A tryptophan on a helix, near a loop bearing two tyrosines, marks this site on a DUF1284 domain-containing protein from Rhizobium. The binder is a nanobody (VHH). Every structure and every change in binding described here is a prediction, and none is a measurement.

The target sequence is: MVPVRLRGHHFLCVLTYRGYGYTEPFVENMTRLVGEIEAGRPVILCKGPDDICGGFTQHCRTVSDHDCGQPHTREMDQTAVEAINALVPVQSGEPFVMDAAMIAALRSGFADNSIRKACLRCSWSDFCTQIAREEYADVKLFET

The starting nanobody is: EVQLVESGGGLVQAGGSLRLSCVASGIPEDDYMMAWYRQPPGNERDWVATIAFRGTLYADSVKGRFTVSRDNAKNTLYLQMNSLEPEDTATYYCWDNAHDIWGQGTLVTVSS

Predicted complex (target, then binder):
């Protein structure tokens, strides 16, 4: 099975994903991808737009200012990779499975802000902080 | 062009209620991601509530007292504020996530 392509900062976004998002097509795509990751589909780090970005339709891109190819978004990716590389093998260049133990470790670092430097530039930051404060209730990846 | 205009602020006694409105123009109907923020006097802007596709989320300080909702036919975001406390005194702003656009704010003063 072809790995799910995730860019750097999306390794953080999947931790707090509760099925909420910008549009219906975005939510359908991200919910599917997160379910596949939970079921054991490997992930691979990519640079630039990834499979989550593929959920932005042409219509969504004409009604919002989000552009996955922008330089600041790539800077967020690099910052996220630096923050998480001790917890997950993102720099190996090889696909890997994000299992429950790995997600739990990332969530712990997310909750104490030790891996959230990239989130300072994210418009979802306050939303994701609240999800972590709720101890990840109702998240779609390894719901606890 | 996208514009957000808040209204409904004012002076209210502790325990009272207010309903804030945010009228949006130029925002397509299928953009569901909007939020309320507030800035208490002399403090930083704090997140209050978000409405998104599939649901809503609230800050702990307002949960159970405030309700965010949207009327897509009127392109209007609402914040129903009940059981107001003096600590709720702030300028309230609506925000459109997709366009990163803020309204001008509406002042809410809660007297003890």
């Amino acid at each position: 099975m072809v790995p799910v392509r995730l860019r750097g900062h999306h390794f953080l976004c999947v931790l707090t994903y509760r099925g909420y998002g910008y549009t219906e097509p975005f939510v359908e795509n991200m919910t599917r991808l997160v379910g596949e990751i939970e079921a054991g589909r490997p992930v691979i780090l990519c640079k630039g737009p990834d499979d989550i970005c593929g959920g932005f339709t042409q219509h969504c891109r004409t009604v919002s200012d989000h552009d996955c190819g922008q330089p600041h978004t790539r800077e967020m990716d690099q910052t996220a990779v630096e923050a998480i590389n001790a917890l997950v093998p993102v720099q190996s260049g090889e696909p890997f499975v994000m299992d429950a133990a790995m997600i739990a470790a990332l969530r712990s670092g997310f909750a104490d802000n030790s891996i959230r430097k990239a989130c300072l530039r994210c418009s979802w930051s306050d939303f994701c902080t609240q999800i972590a404060r709720e101890e990840y209730a109702d998240v779609k990846l390894f719901e606890t | 062009e996208v514009q957000l205009v808040e209204s409904g602020g004012g002076l209210v006694q502790a325990g009272g209620s207010l309903r804030l409105s945010c009228v949006a123009s130029g925002i397509p109907e299928d953009d569901y991601m909007m939020a309320w923020y507030r800035q208490p006097p002399g403090n930083e802007r704090d997140w209050v509530a978000t409405i998104a596709f599939r649901g809503t989320l609230y800050a702990d300080s307002v949960k159970g007292r405030f309700t965010v909702s949207r009327d897509n036919a009127k392109n209007t975001l609402y914040l129903q504020m009940n059981s107001l406390e003096p600590e709720d005194t702030a300028t309230y702003y609506c925000w459109d996530n997709a366009h990163d656009i803020w309204g001008q704010g509406t002042l809410v003063t809660v007297s003890s």

Residues are numbered sequentially along each chain, not by an antibody scheme. At the start, binder M33 lies against that tryptophan, target W124, while binder Y32 and F53 form backbone-to-backbone hydrogen bonds with target Y22 and G21. CDR2 and the framework meet the target's helix from D126 to E134, and CDR3 reaches target S123 and V63. Each step is compared with the parent, the best design so far.

Binder M33 rests on target Y22 and W124, and G55 in CDR2 grazes target Y20. Do M33Y and G55I together render the binder less effective? Yes, far less effective in the prediction, and the parent stays. The variant cannot be placed reliably on the target, so there are no contacts to interpret, and this step alone cannot say which edit is responsible.

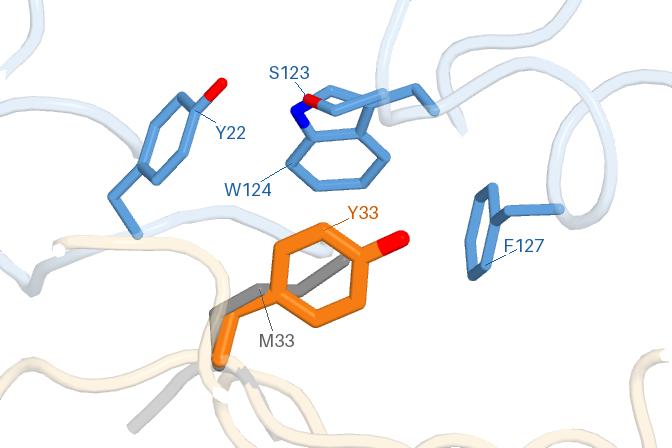
M33Y is laid onto the parent's pose near target Y22, S123, W124 and F127, with the old side chain gray, the new one orange and target residues blue. In every panel, a dashed line is a polar contact in that particular model; the discussion ignores those that don't recur across predictions.

How does D31T, at a CDR1 residue that only brushes target Y22, look for binding? Unremarkable, with predicted binding about unchanged, and the edit is not kept. The threonine finds no steady partner. Binder Y32 and M33 lose their contacts with target Y22, and binder D60 its salt bridge to target R133, at no evident cost.

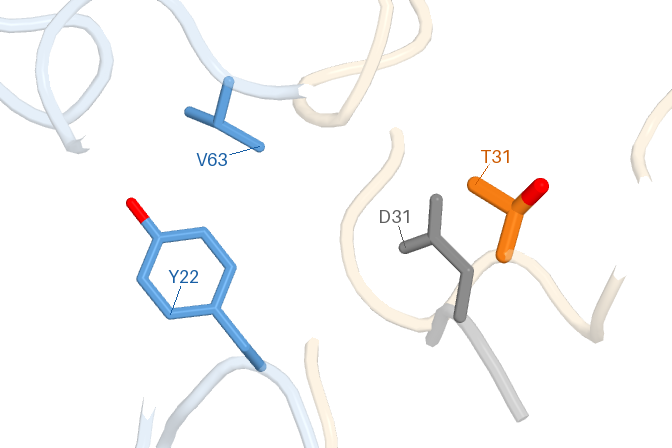
D31T is shown with target Y22 and V63.

Binder A98, in CDR3, just reaches target D65 and H66, while M33 lies on target Y22 and W124. Would M33Y with A98L make binding worse or better? Better, as modelled, and both edits carry forward. Y33 keeps the methionine's aromatic partners, and L98 settles against target C60 and H66, plausibly filling space that alanine leaves empty. Neither edit can take the credit alone, but the result points to G55I as the likelier cause of the earlier setback.

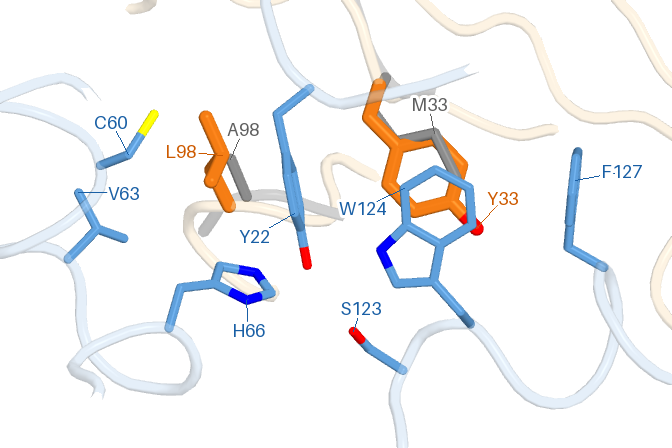
A98L and M33Y appear among target Y22, C60, H66, S123 and W124.

In CDR3, N97 hydrogen-bonds to target H66 and S123. Does N97G render the binder less effective? No, it is predicted to be far more effective, and becomes the parent. Glycine only skims target S64 and S123, but binder Y33 now presses against S123 and hydrogen-bonds to its backbone, and binder H99 gains a hydrogen bond to target H59. Removing the side chain probably lets its neighbours sit closer.

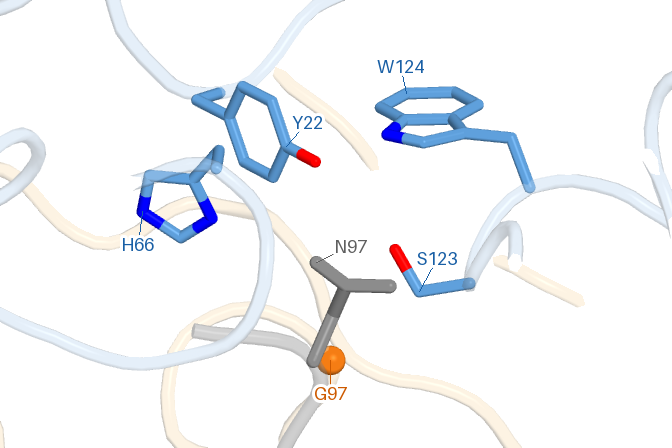
N97G is drawn beside target Y22, H66, S123 and W124.

F53, in CDR2, pairs its backbone with target G21 and lays its ring across target T23, E24 and V27. How does F53Y look? Unremarkable: computed binding is about the same, and phenylalanine stays. Tyrosine makes the same contacts, so its hydroxyl seems to add little.

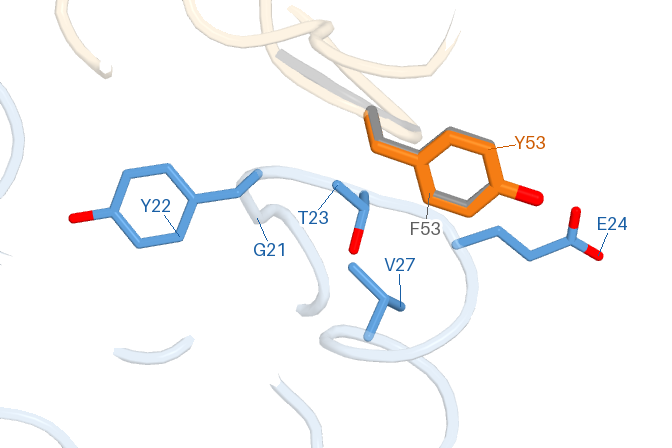
F53Y is shown with target G21, T23, E24 and V27.

With binder G97 lightly touching target S64 and S123, would G97K make binding worse or better? Far worse, by prediction, so glycine remains. Lysine forms a salt bridge with target D65, hydrogen-bonds to target Y22, H66 and S123, and lies against those residues and W124. Yet binder Y33 loses its hold on S123, and binder R54 leaves target Y20. The long side chain apparently makes its contacts at the expense of the surrounding fit.

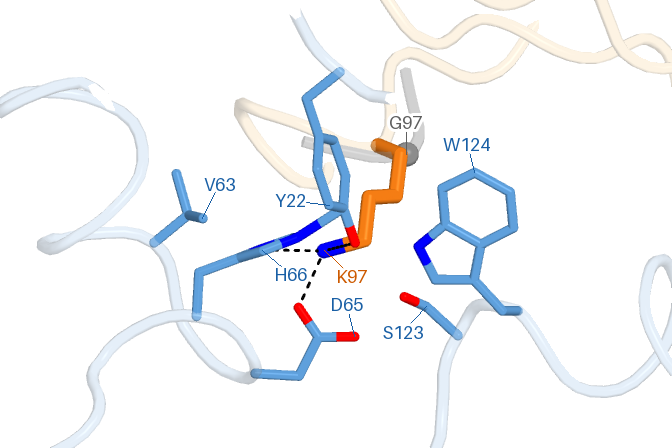
G97K appears with target Y22, D65, H66, S123 and W124.

Does Y58L, at a CDR2 residue in marginal contact with target Q130 and E134, render the binder less effective? No, it is expected to be about equally effective, and the parent stands. Leucine still brushes Q130. Elsewhere, binder A52 meets target W124, and binder D100 comes near the like charge of target D65. The ring at position 58 seems to contribute little.

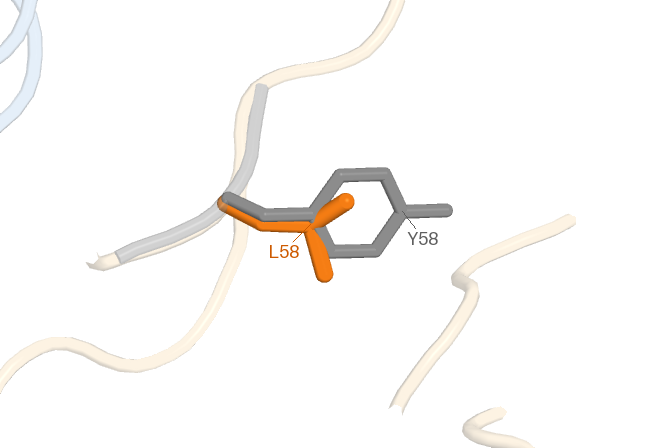
Y58L is shown with no target residue close enough to be drawn.

Binder F53 covers target T23, E24 and V27 and bonds to G21, while binder Y58 grazes target Q130 and E134. How does F53Q with Y58S look? Poor; predicted binding deteriorates, and neither edit is kept. Q53 retains the backbone bond and lies on G21 and T23, but leaves E24 and V27, which binder R54 takes up. S58 only skims Q130. Among other shifts, binder Y32 loses its backbone bond and L98 leaves target C60. Losing the ring at 53 is a plausible cause, though the serine may contribute.

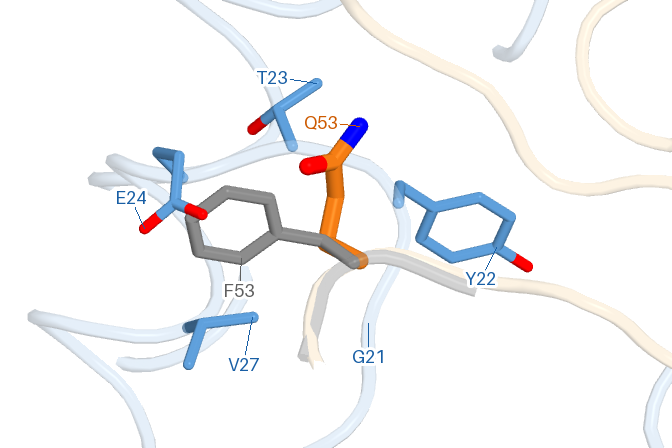
F53Q is drawn against target G21, T23, E24 and V27.

Would G55S, where the binder's glycine scarcely meets target Y20, make binding worse or better? Far worse in the model, and the parent is retained. Serine leans on Y20 while binder R54 loses that contact, and binder A52 reaches target W124. So large a penalty for so small a side chain suggests that this CDR2 turn needs either the space or the backbone angles that glycine allows, which would also fit the G55I variant.

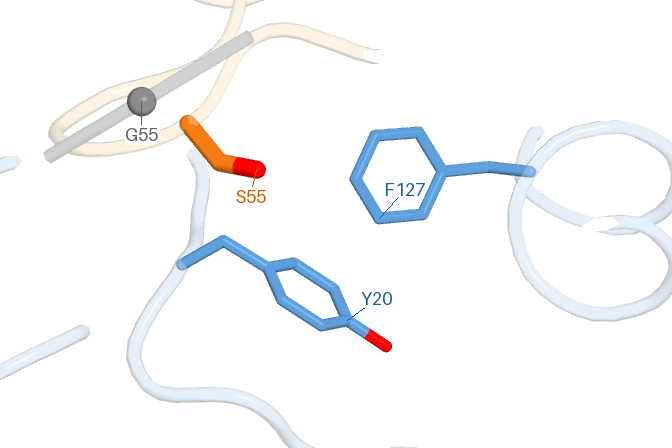
G55S appears beside target Y20 and F127.

In CDR3, H99 hydrogen-bonds to target H59 and rests on target V63. Does H99Y render the binder less effective? Yes, less effective as computed, so histidine stays. Tyrosine makes the same contacts, which leaves the decline unexplained.

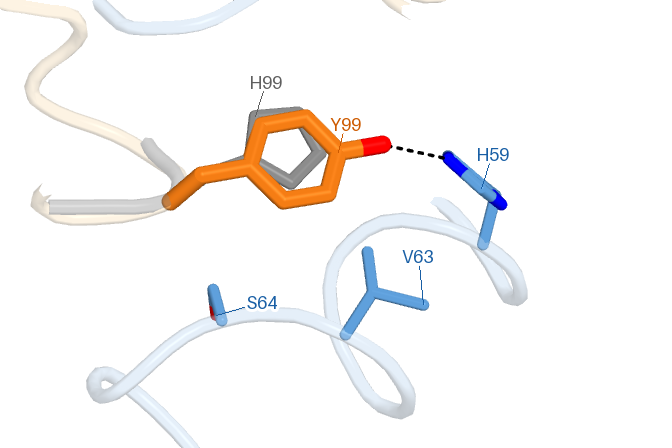
H99Y is shown with target H59, V63 and S64.

How does D100K look for binding, at a CDR3 aspartate that hardly reaches target S64? Promising: predicted binding improves, and this variant becomes the parent. Lysine forms a salt bridge with target D65 and a hydrogen bond to the backbone of target R121. The backbone of binder G97 also bonds to target S123, and binder A52 meets target W124. Replacing a negative charge with a positive one near D65 is the likely benefit.

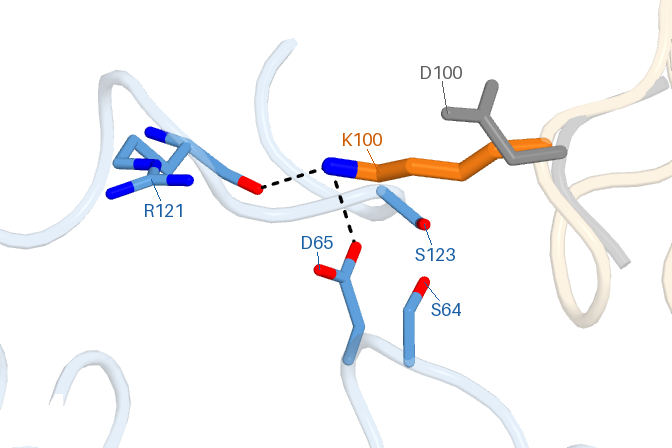
D100K is drawn with target S64, D65, R121 and S123.

In CDR2, F53 bonds to target G21 and spans T23, E24 and V27, while binder T56 brushes target Y20. Would F53Y with T56F make binding worse or better? Worse, the prediction says, and both are dropped. Y53 repeats the old contacts, and F56 still only grazes Y20. Since F53Y alone is neutral in an earlier parent, suspicion falls on T56F, though the contacts offer no reason.

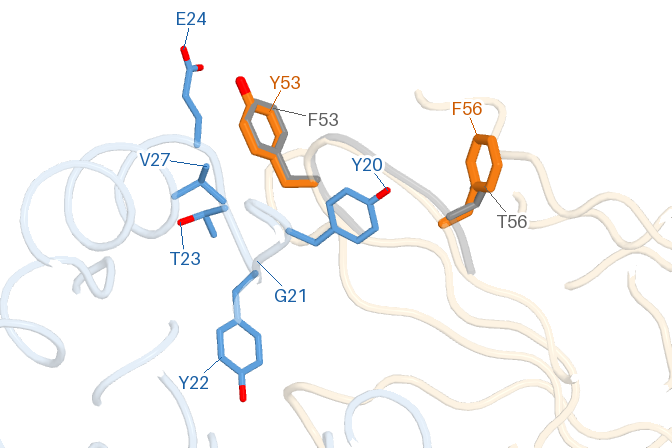
F53Y and T56F appear with target Y20, G21, T23, E24 and V27.

Binder F53 holds the target patch of G21, T23, E24 and V27, and the backbone of binder G97 bonds to target S123. Do F53R and G97H render the binder less effective? Yes, predicted binding falls sharply, and the parent stays. No trustworthy arrangement of the complex emerges. Crowding at 97 would agree with the results for asparagine and lysine, but the effect of arginine at 53 cannot be separated out.

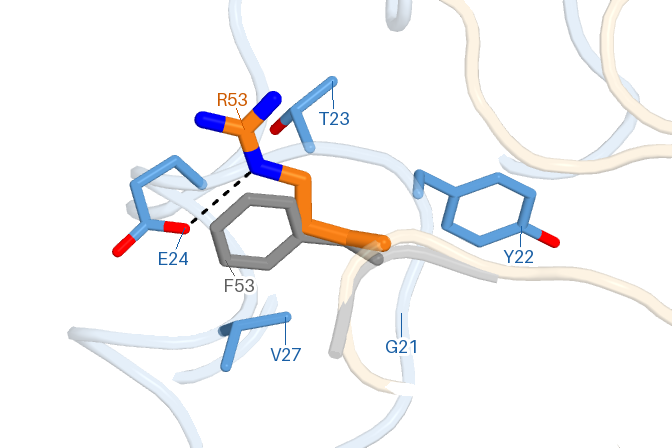
F53R is shown near target G21, T23, E24 and V27.

In CDR1, Y32 pairs its backbone with target Y22, and in CDR3, L98 nestles among target Y22, C60, V63 and H66. How does Y32W with L98I look? Poor; modelled binding weakens, and neither edit carries forward. W32 keeps the backbone bond, while I98 retains only Y22 and C60. Binder G97 and K100 lose their hydrogen bonds to target S123 and R121, and binder Y37 no longer lies against target D126. Isoleucine, branched nearer the backbone, may seat CDR3 less well, though the tryptophan could share the blame.

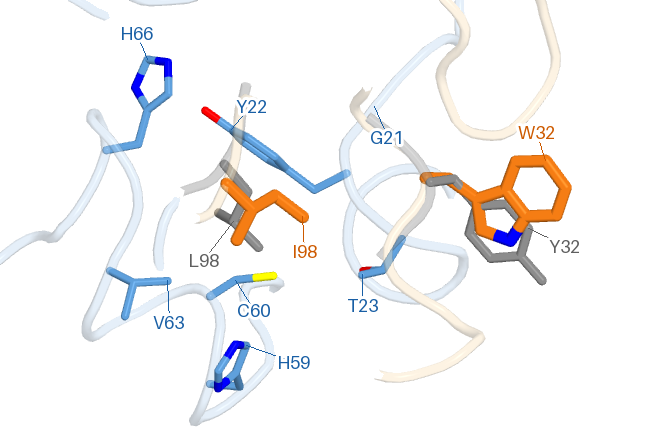
L98I and Y32W are drawn among target Y22, T23, C60, V63 and H66.

Would G55N, at the CDR2 glycine lightly touching target Y20, make binding worse or better? Far worse, as predicted by the model, and glycine is kept. Asparagine rests on Y20 and hydrogen-bonds to target R18 and G19, but binder F53 loses its bond to target G21 and its contact with T23. Binder Y37 also loses its packing against target D126. As with serine, a side chain here seems to disturb the turn.

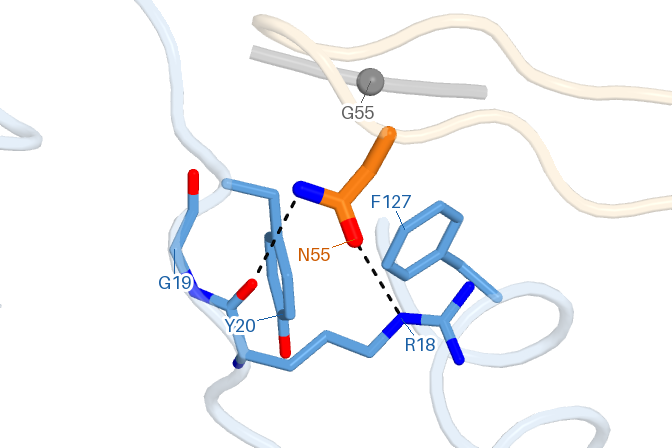
G55N appears with target R18, G19, Y20 and F127.

Binder Y32 meets target Y22 backbone to backbone. Does Y32R render the binder less effective? Yes, it is expected to be less effective, and tyrosine stays. Arginine preserves that bond, and the backbone of binder L98 gains one to target H66, so the contacts do not account for the loss. The tyrosine may help to shape CDR1.

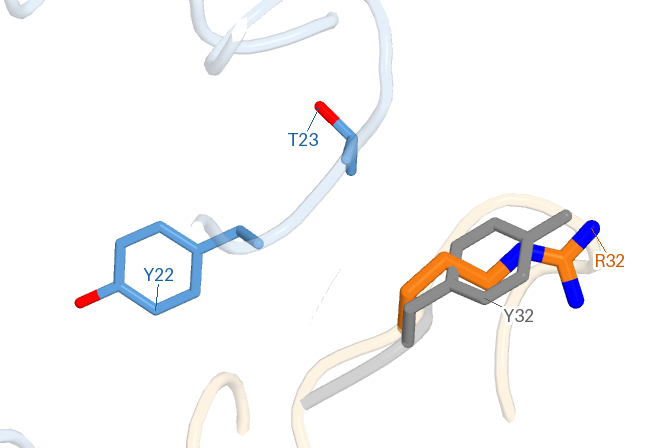
Y32R is shown beside target Y22 and T23.

The best design carries M33Y, N97G, A98L and D100K. It is predicted to bind far better than the starting nanobody, with a confidently modelled interface.

Its sequence is: EVQLVESGGGLVQAGGSLRLSCVASGIPEDDYYMAWYRQPPGNERDWVATIAFRGTLYADSVKGRFTVSRDNAKNTLYLQMNSLEPEDTATYYCWDGLHKIWGQGTLVTVSS

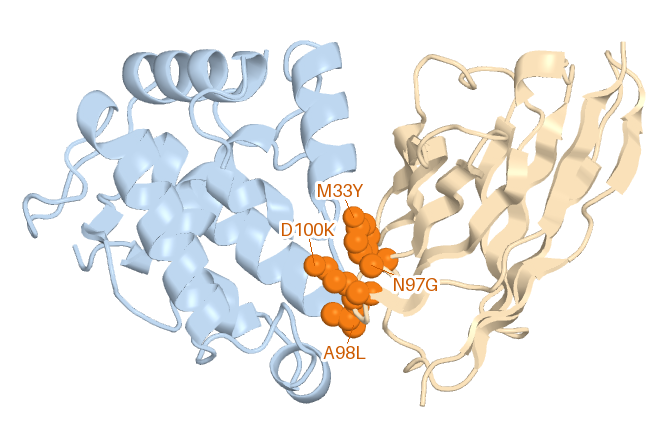
The whole final complex shows the target in pale blue, the binder in pale orange and the side chains that differ from the start as orange spheres.

What does this target want from a binder? The predictions favor a close fit around target Y22, S123 and W124, with tyrosine at binder position 33 and glycine at 97 apparently leaving it room. Along CDR3, they favor leucine at 98 against target C60, V63 and H66, histidine at 99 beside target H59, and a positive lysine at 100 facing target D65. In CDR2, they favor an aromatic ring at 53 over target T23, E24 and V27, and glycine at 55. Binder Y37, W47, T50, L57, D60 and K63 cover the target's helix from D126 to E134, although no step tests them.

The predictions weigh most heavily against side chains at binder positions 55 and 97, even ones that add hydrogen bonds or a salt bridge. They also disfavor arginine at 32, tyrosine at 99 and probably phenylalanine at 56, while the single edits at 31 and 58 make little difference.